The target was a histidine phosphatase family protein from a Gammaproteobacteria bacterium. Its site was formed mostly by helices and loops, where hydrophobic side chains lay among charged ones, and the binder was a 122-residue nanobody. All structures and binding outcomes here were computed predictions, not laboratory measurements.

Target sequence: MHKKKIILIRHGEAASTWDGDDRDPGLSKKGVDQAKSINDFTKSIFSKGYDFISSPKKRAIETLSYASEGIDVDFDINESFVEIPAEDIDSDIRFEWLKDISTRKIETLPDDIKNWRERIITETLGLKNNSIIFCHFMVINVLVGYAIKKDRLLHFYPDNASITEIEVENEKISVISMKDVEKTIINV

Starting nanobody: QVQLQESGGGLVQAGGSLRLSCAVSGSSVSRLIMDWYRQAPGKQRELVASLDPIDNTYYADSVKGRFTITRDNAKNTVYLQMNSLKPEDTAVYYCHAKNGFNIFGSRDSDYWGQGTQVTVSS

The predicted pose of the binder on its target:
């Protein structure tokens, strides 16, 4: 099978969810600036003929929109690349819940979280062309974790608008580069 | 409101050791990504070491093998053990923190200490 290069973009900073009841906020003003900061990179990726894909979340779609200002990009929305399902977790316990599920062995996770993870991996392995995917923190961790063969979800802390590059070949995923705004941390 | 207080800087001869401390108040250090940055005169501030809530570490190539970042949850303190110091390690060292589990990517604050001077004489 052909090698496919996959670029993973974490969305820019989301508008504050504490301001209201919006369960799908768009970008903050800072998030818009972050998305615009990768415009030159995104134009380069477009000129190389990459497929453009976004999570259905407003913050991911808006990141794609601002990052691609000045090009007329046709993109697909793909439900498989949504963030870890945590919408129903009470805000009072969400931090401890995320810490627990992020650091437990994957085999011990609830079925809905395991199915979410498997969809991300399966969808990524099945991509036909070089692709750039605007997505989320834990989505990127799923794919990096699969590539480095770790049995936990959380491996590093990709920053808003960070760029992670992976390669798909023969049902395997390899990490090519892990670039964030300031640092990359991998527990090897 | 997280507050960071560095200590342990000073003058040391090349080849010597120092341990920097960063006392954290206003949050548990176990919830934070804790970093050490340094800034030499006329240079940009650079990341030296980082420790996240799941005990992953990062070290800049220039300090790898000589510096060690650790955390003491009971004292709510992060340390930078600096061994085999070189004159080029001379800088103001800053403790830095941000929330470790801002997974949904909403607005978050980062926090800086005031800095502590490390001077390595040849």
């Amino acid at each position: 099978m052909h090698k496919k290069k996959i670029i993973l973009i974490r969305h820019g900073e989301a508008a504050s969810t504490w301001d209201g009841d919006d369960r799908d906020p768009g970008l903050s003003k800072k998030g818009v600036d972050q998305a615009k900061s990768i415009n030159d990179f995104t134009k380069s990726i477009f000129s190389k003929g990459y497929d453009f894909i976004s999570s259905p979340k407003k913050r991911a779609i808006e990141t794609l929109s601002y990052a691609s200002e000045g090009i007329d990009v046709d993109f697909d929305i793909n439900e498989s690349f949504v963030e870890i399902p945590a919408e129903d977790i009470d805000s009072d316990i969400r931090f401890e819940w995320l810490k627990d599920i992020s650091t437990r062995k994957i085999e011990t996770l609830p079925d809905d979280i395991k199915n979410w993870r498997e969809r991300i991996i399966t969808e990524t392995l099945g991509l036909k062309n070089n692709s750039i995917i605007f997505c989320h923190f834990m989505v990127i961790n799923v794919l990096v974790g699969y590539a480095i063969k770790k049995d936990r979800l959380l491996h590093f802390y990709p920053d808003n608008a960070s760029i992670t590059e992976i390669e798909v070949e023969n049902e395997k995923i390899s990490v090519i580069s892990m670039k964030d705004v300031e640092k990359t941390i991998i527990n090897v | 409101q997280v507050q960071l207080q560095e200590s342990g800087g000073g003058l040391v001869q090349a080849g010597g050791s120092l341990r920097l401390s960063c006392a954290v108040s206003g949050s548990s250090v176990s919830r934070l990504i804790m970093d050490w940055y340094r800034q030499a005169p006329g240079k940009q501030r650079e990341l030296v070491a980082s420790l996240d809530p799941i005990d992953n570490t990062y070290y800049a190539d220039s300090v790898k093998g000589r510096f060690t970042i650790t955390r003491d949850n009971a004292k709510n303190t992060v340390y930078l053990q600096m061994n085999s110091l070189k004159p080029e390690d001379t800088a103001v060292y800053y403790c830095h923190a941000k929330n470790g589990f801002n997974i949904f990517g909403s607005r978050d604050s980062d926090y800086w200490g005031q800095g502590t001077q490390v001077t390595v004489s040849s």

Residues were numbered sequentially along each chain, without an antibody numbering scheme. At the start, the nanobody's CDR3 loop lay against target F95, L98 and F137, while CDR1 and CDR2 gathered around target Y157 and K183. Each mutant carried substitutions in the best nanobody so far, called the template, and was compared with it.

The first mutant combined R to Y at position 31 with G to R at position 105. Binder R31 had rested on target F95 and formed a salt bridge with E96, while binder G105 had shared a backbone hydrogen bond with target A14. Next to the template, this mutant was predicted to bind far worse. It could not be placed reliably on the target, so neither substitution could be singled out.

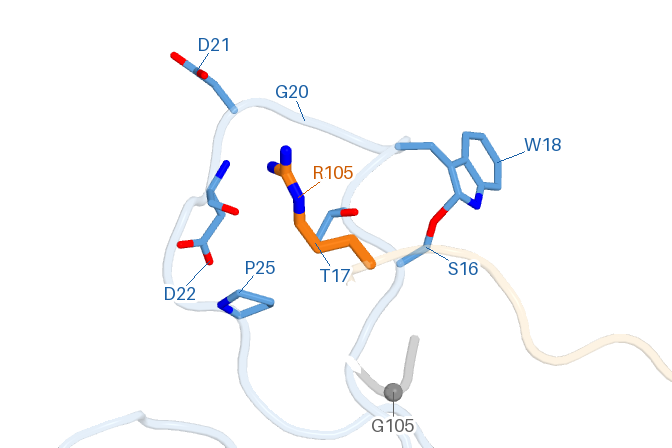
G to R at position 105 is overlaid on the template's pose near target T17, W18 and D21, with the old side chain gray, the new one orange and target residues blue. Here and below, any dashes link polar atoms that lie close in one sampled model; the description keeps to bonds found in a majority of the models.

Next came S to T at position 50, a CDR2 residue that had leaned on target K183. Basically, this left predicted binding where it was. Threonine made no lasting contact, and the salt bridges from binder R31 and D35 to target E96 and K183 disappeared, suggesting that neither was essential. The template was kept.

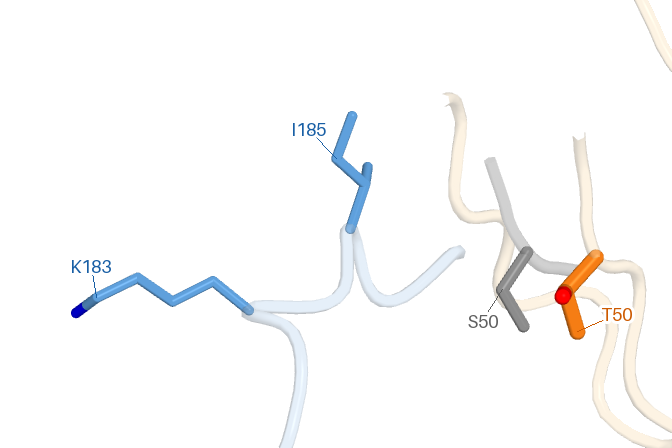
S to T at position 50 is shown beside target K183 and I185.

D to Q at position 52 was paired with S to P at position 106. The aspartate had lain against target Y157, and the serine had grazed target E13 and A14. The mutant's predicted affinity decreased sharply, and no dependable binding arrangement emerged. Proline may have restricted the CDR3 backbone, but the glutamine could equally have been responsible.

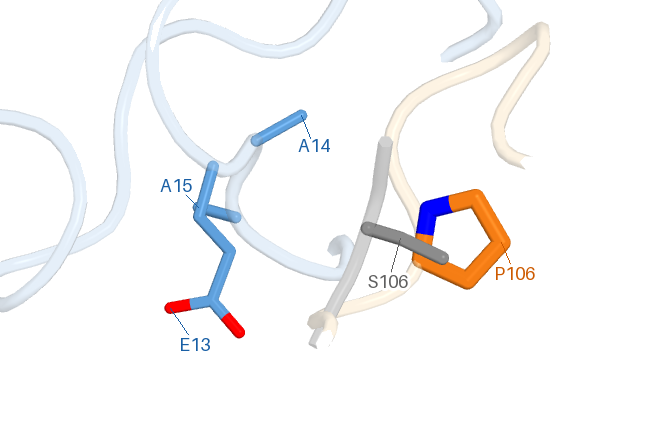
S to P at position 106 is shown near target E13, A14 and A15.

Another mutant joined F to Y at position 101 with G to K at position 105. The phenylalanine had nestled against target F95, K99 and L154, and the glycine had bonded to the backbone of target A14. The model indicated a much weaker interface, with no trustworthy placement. Both mutants with a long, positive side chain at 105 had now fared badly, hinting at a need for glycine's small size or flexibility, although neither isolated that change.

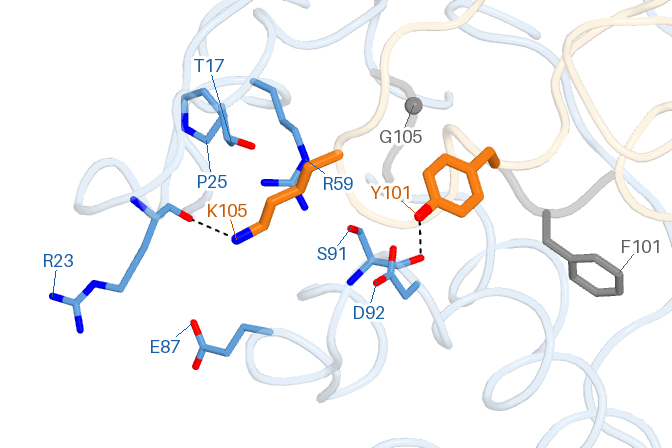
F to Y at position 101 and G to K at position 105 are shown with target T17, R23, R59 and E87.

I to R at position 33 came with S to Q at position 50, replacing residues that had touched target Y157 and K183, respectively. Predicted affinity came out about level, so the template stayed. The nanobody shifted, the glutamine found no stable partner, and binder D35 lost its salt bridge. Arginine still lay against target Y157, perhaps because its hydrocarbon stem could stand in for isoleucine.

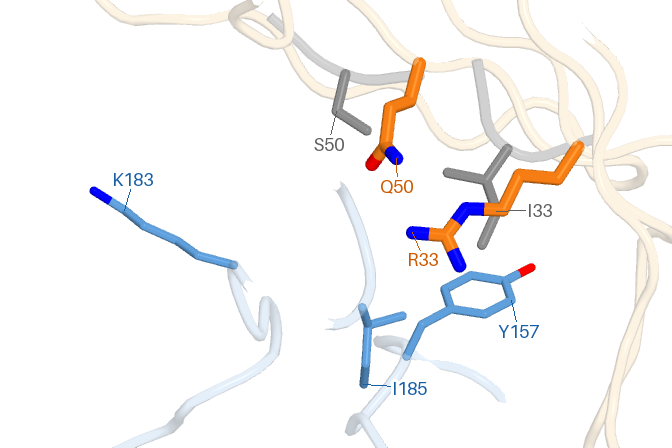
I to R at position 33 and S to Q at position 50 are shown with target Y157, K183 and I185.

F to Y at position 104 altered a CDR3 ring that had rested on target E83 and A86. The consequence was an improvement in predicted binding, and this mutant became the template. Tyrosine only brushed its neighbors, including target R59, E83, E87 and R94, but its hydroxyl plausibly suited such polar surroundings. Elsewhere, binder I54 reached target K99 and binder D108 gained a backbone hydrogen bond with target E13, while binder R31, I103 and R107 gave up contacts. The benefit may therefore have been partly indirect.

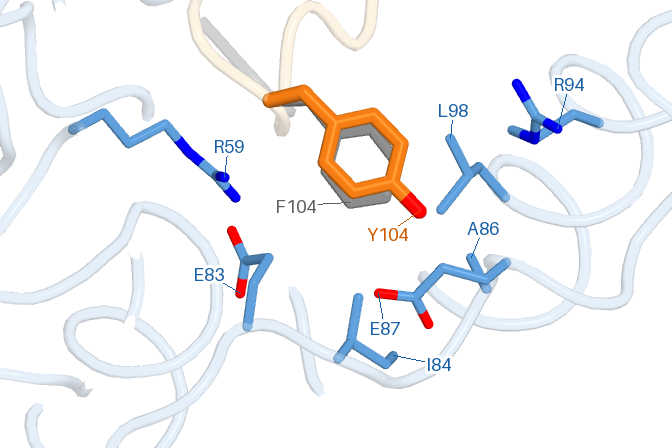
F to Y at position 104 is shown among target R59, E83, E87 and R94.

Y to F at position 58 was then combined with N to S at position 99. The CDR2 tyrosine had skimmed target K183, and the CDR3 asparagine had lacked a regular partner. Next to the template, this mutant was predicted to bind worse. Phenylalanine settled against target I186, while serine remained unengaged. Losing the hydroxyl or disturbing CDR3's shape might have mattered, but the contacts did not explain the decline.

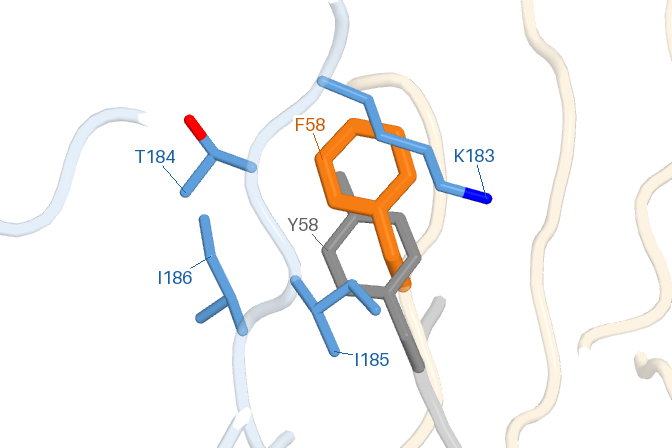
Y to F at position 58 is shown beside target K183, I185 and I186.

P to V at position 53 accompanied S to F at position 106. The proline had sat against target F95, and the serine had lightly touched target E13, A14 and A15. Basically, the pair pushed predicted binding downward. Valine made a backbone hydrogen bond with target K99, and phenylalanine met target A14, T17, W18 and P25. However, the nanobody shifted and lost contacts with target Y157, K183 and L154, which may have outweighed the additions.

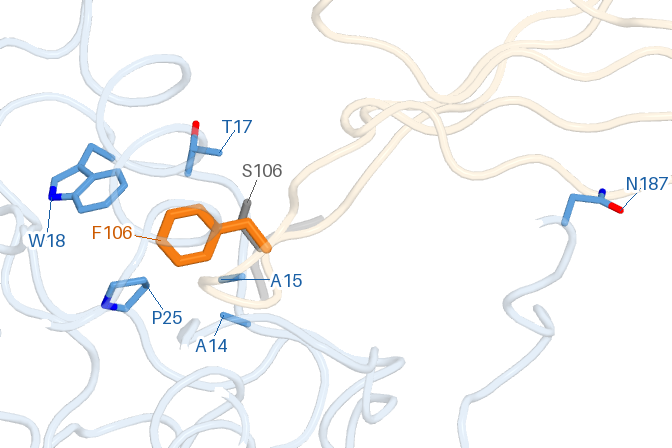
S to F at position 106 is shown with target A14, T17, W18 and P25.

D to N at position 108 removed the charge from a CDR3 residue that had made a backbone hydrogen bond with target E13. The mutant's computed affinity was roughly maintained, and it was not carried forward. Asparagine kept that bond and added others with target K30 and N160, while binder I54 parted from target L154. The gains and losses possibly canceled out.

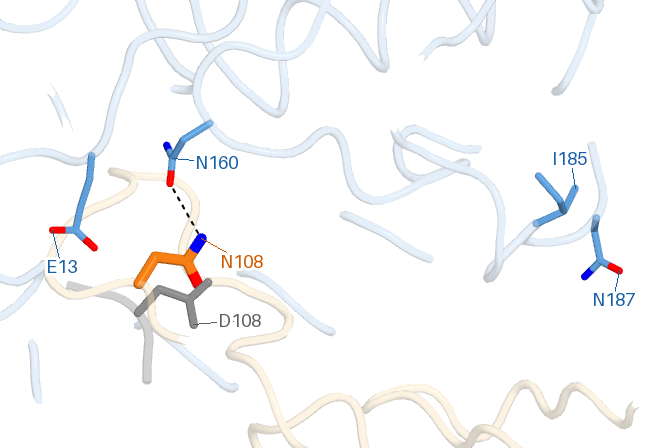
D to N at position 108 is shown near target E13 and N160.

P to W at position 53 put a large aromatic ring where proline had contacted target F95. According to the model, this weakened the interface. Tryptophan touched target F95, K99 and L154, but binder F101 lost target K99, binder D35 lost its salt bridge, and binder D108 lost its bond with target E13. Together with the valine mutant, this suggested that proline's compact, rigid ring helped its neighbors fit.

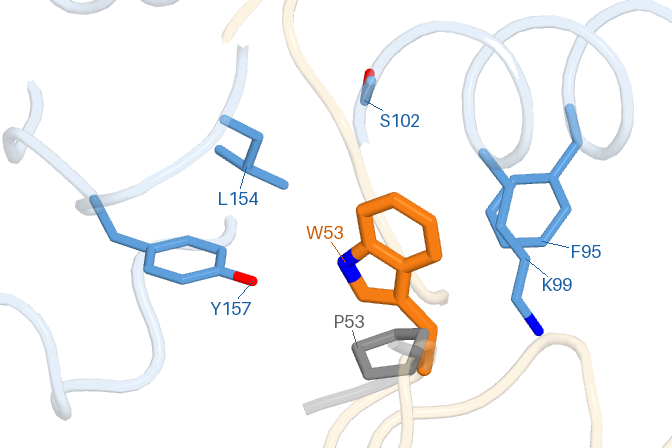
P to W at position 53 is shown among target F95, K99 and L154.

S to R at position 27 was tested with I to M at position 103. The CDR1 serine had made no consistent contact, whereas the isoleucine had pressed against target L98 and F137. The result was a large loss of predicted affinity. Arginine found no partner, methionine touched target E83, I84 and L98 but not F137, and binder P53 left target F95. Branched isoleucine probably fitted this hydrophobic patch better than flexible methionine, though the added charge at 27 could not be excluded as a cause.

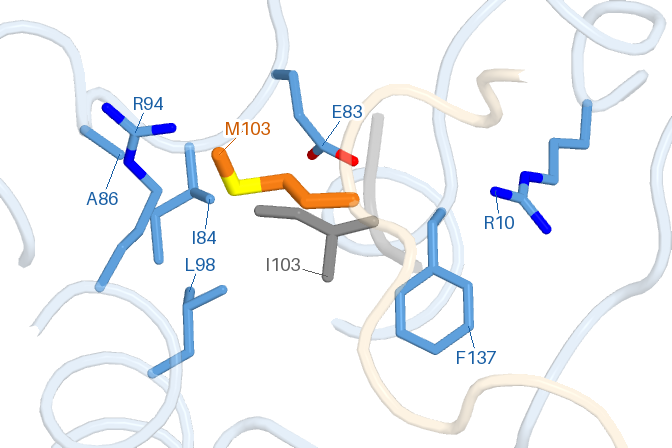
I to M at position 103 is shown with target E83, I84, L98 and F137.

D to T at position 35 and D to G at position 108 removed two acidic side chains. The former aspartate had paired with target K183, and the latter had made a backbone hydrogen bond with target E13. With these substitutions, modelled binding worsened. Neither new residue held a contact, the nanobody shifted, and binder D52 lost its hydrogen bond to target Y157. Earlier mutants had lost the K183 salt bridge without evident cost, so a more flexible CDR3 may have contributed.

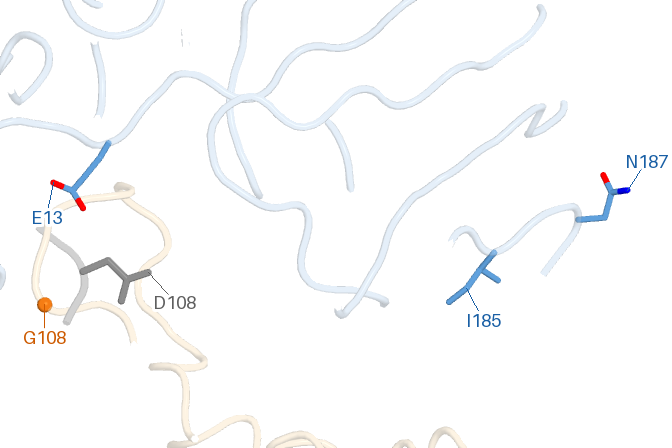
D to G at position 108 is shown near target E13, I185 and N187.

N to S at position 99 returned alongside F to T at position 101. The asparagine had had no settled contact, while the phenylalanine had spanned target F95, L98, K99 and L154. Compared with the template, this mutant was expected to bind worse. Threonine reached only target F95, serine stayed unengaged, and CDR2's contacts rearranged. Losing the ring's broad hydrophobic surface was a likely cause, although both mutants containing serine at 99 had declined.

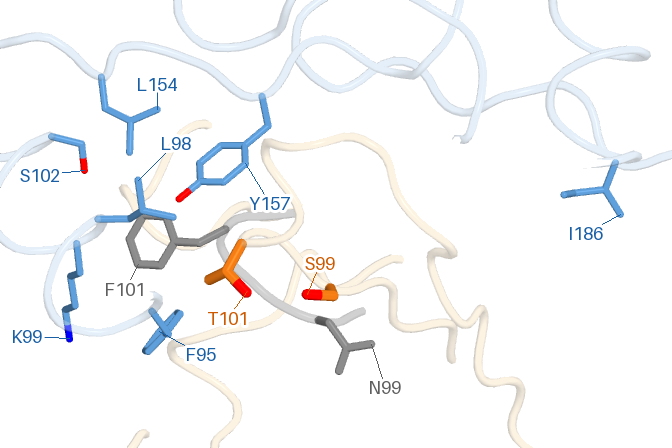
F to T at position 101 and N to S at position 99 are shown with target F95, L98, K99 and L154.

I to T at position 54 was coupled with N to D at position 102. The isoleucine had touched target K99, T103 and L154, and the asparagine had made a backbone hydrogen bond with target R10. Together they pushed predicted binding upward, and both entered the template. Threonine retained only target T103, while aspartate preserved the backbone bond. A negative charge near target R10 may have helped, but the contacts showed no clear gain and neither substitution was tested alone.

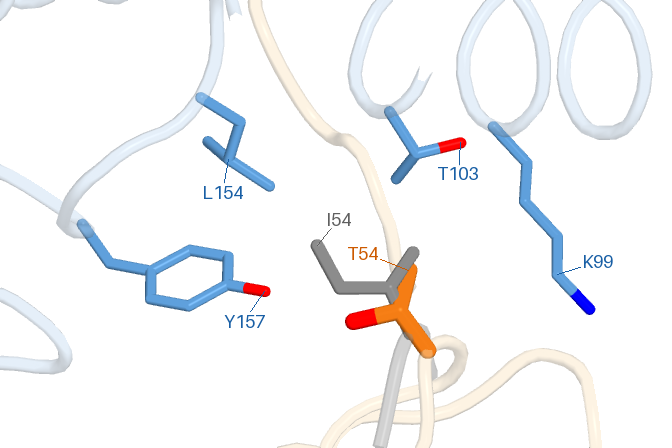
I to T at position 54 is shown beside target K99, T103 and L154.

R to Y at position 31 was revisited on its own, in a template where the arginine had rested on target F95. The mutant's predicted affinity fell steeply. Tyrosine instead lay against target K99 and hydrogen bonded to it. CDR2 gained some contacts, but binder D35 lost its salt bridge, binder D52 its hydrogen bond to target Y157, and binder P53 its hold on target F95. The ring apparently drew the interface into a poorer arrangement, and it may also have harmed the first mutant.

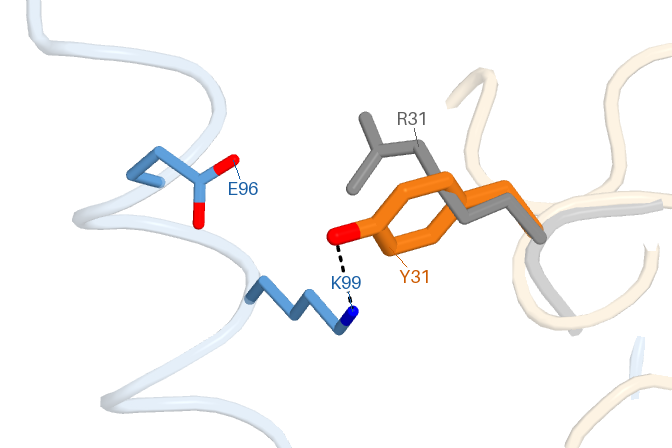
R to Y at position 31 is shown near target E96 and K99, with the template overlaid on the mutant's pose.

The best design thus carried F to Y at position 104, I to T at position 54 and N to D at position 102. It was predicted to bind far better than the starting nanobody, with moderate confidence in the modelled interface.

Final nanobody: QVQLQESGGGLVQAGGSLRLSCAVSGSSVSRLIMDWYRQAPGKQRELVASLDPTDNTYYADSVKGRFTITRDNAKNTVYLQMNSLKPEDTAVYYCHAKNGFDIYGSRDSDYWGQGTQVTVSS

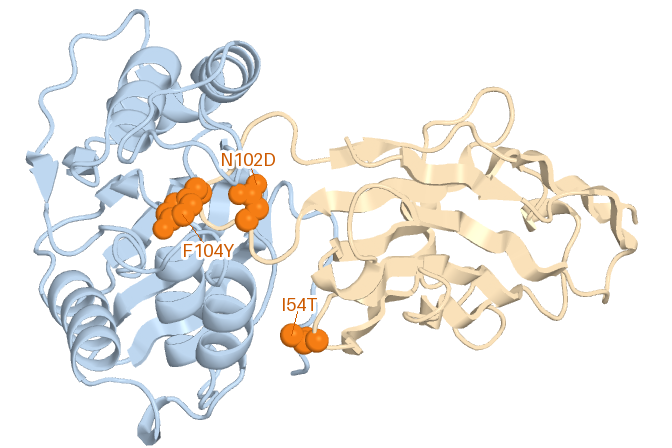
The whole final complex is shown with the target pale blue, the binder pale orange and the side chains that differ from the start as orange spheres.

Overall, the predictions favored a CDR3 with hydrophobic anchors and polar neighbors. Binder F101 covered target F95, L98, K99 and L154, and branched binder I103 met target L98, F137 and M138. Tyrosine at 104, finally resting on target R94, was the only substitution shown to help by itself. Aspartate at 102, near target R10, and the small, polar threonine at 54 were favored as a pair. Around this core, the preferred design kept binder R31 and P53 on target F95, binder D52 on target Y157, and binder G105 against the backbone of target A14.

The predictions tolerated arginine at 33, threonine or glutamine at 50, and asparagine at 108. They disfavored tyrosine at 31 and tryptophan at 53. Less certainly, because the substitutions came in pairs, they also argued against replacing binder F101 or I103, placing long positive side chains at 105, or putting proline or phenylalanine at 106. Extra contacts from a bulky side chain brought no predicted benefit when the existing fit was disturbed to make them.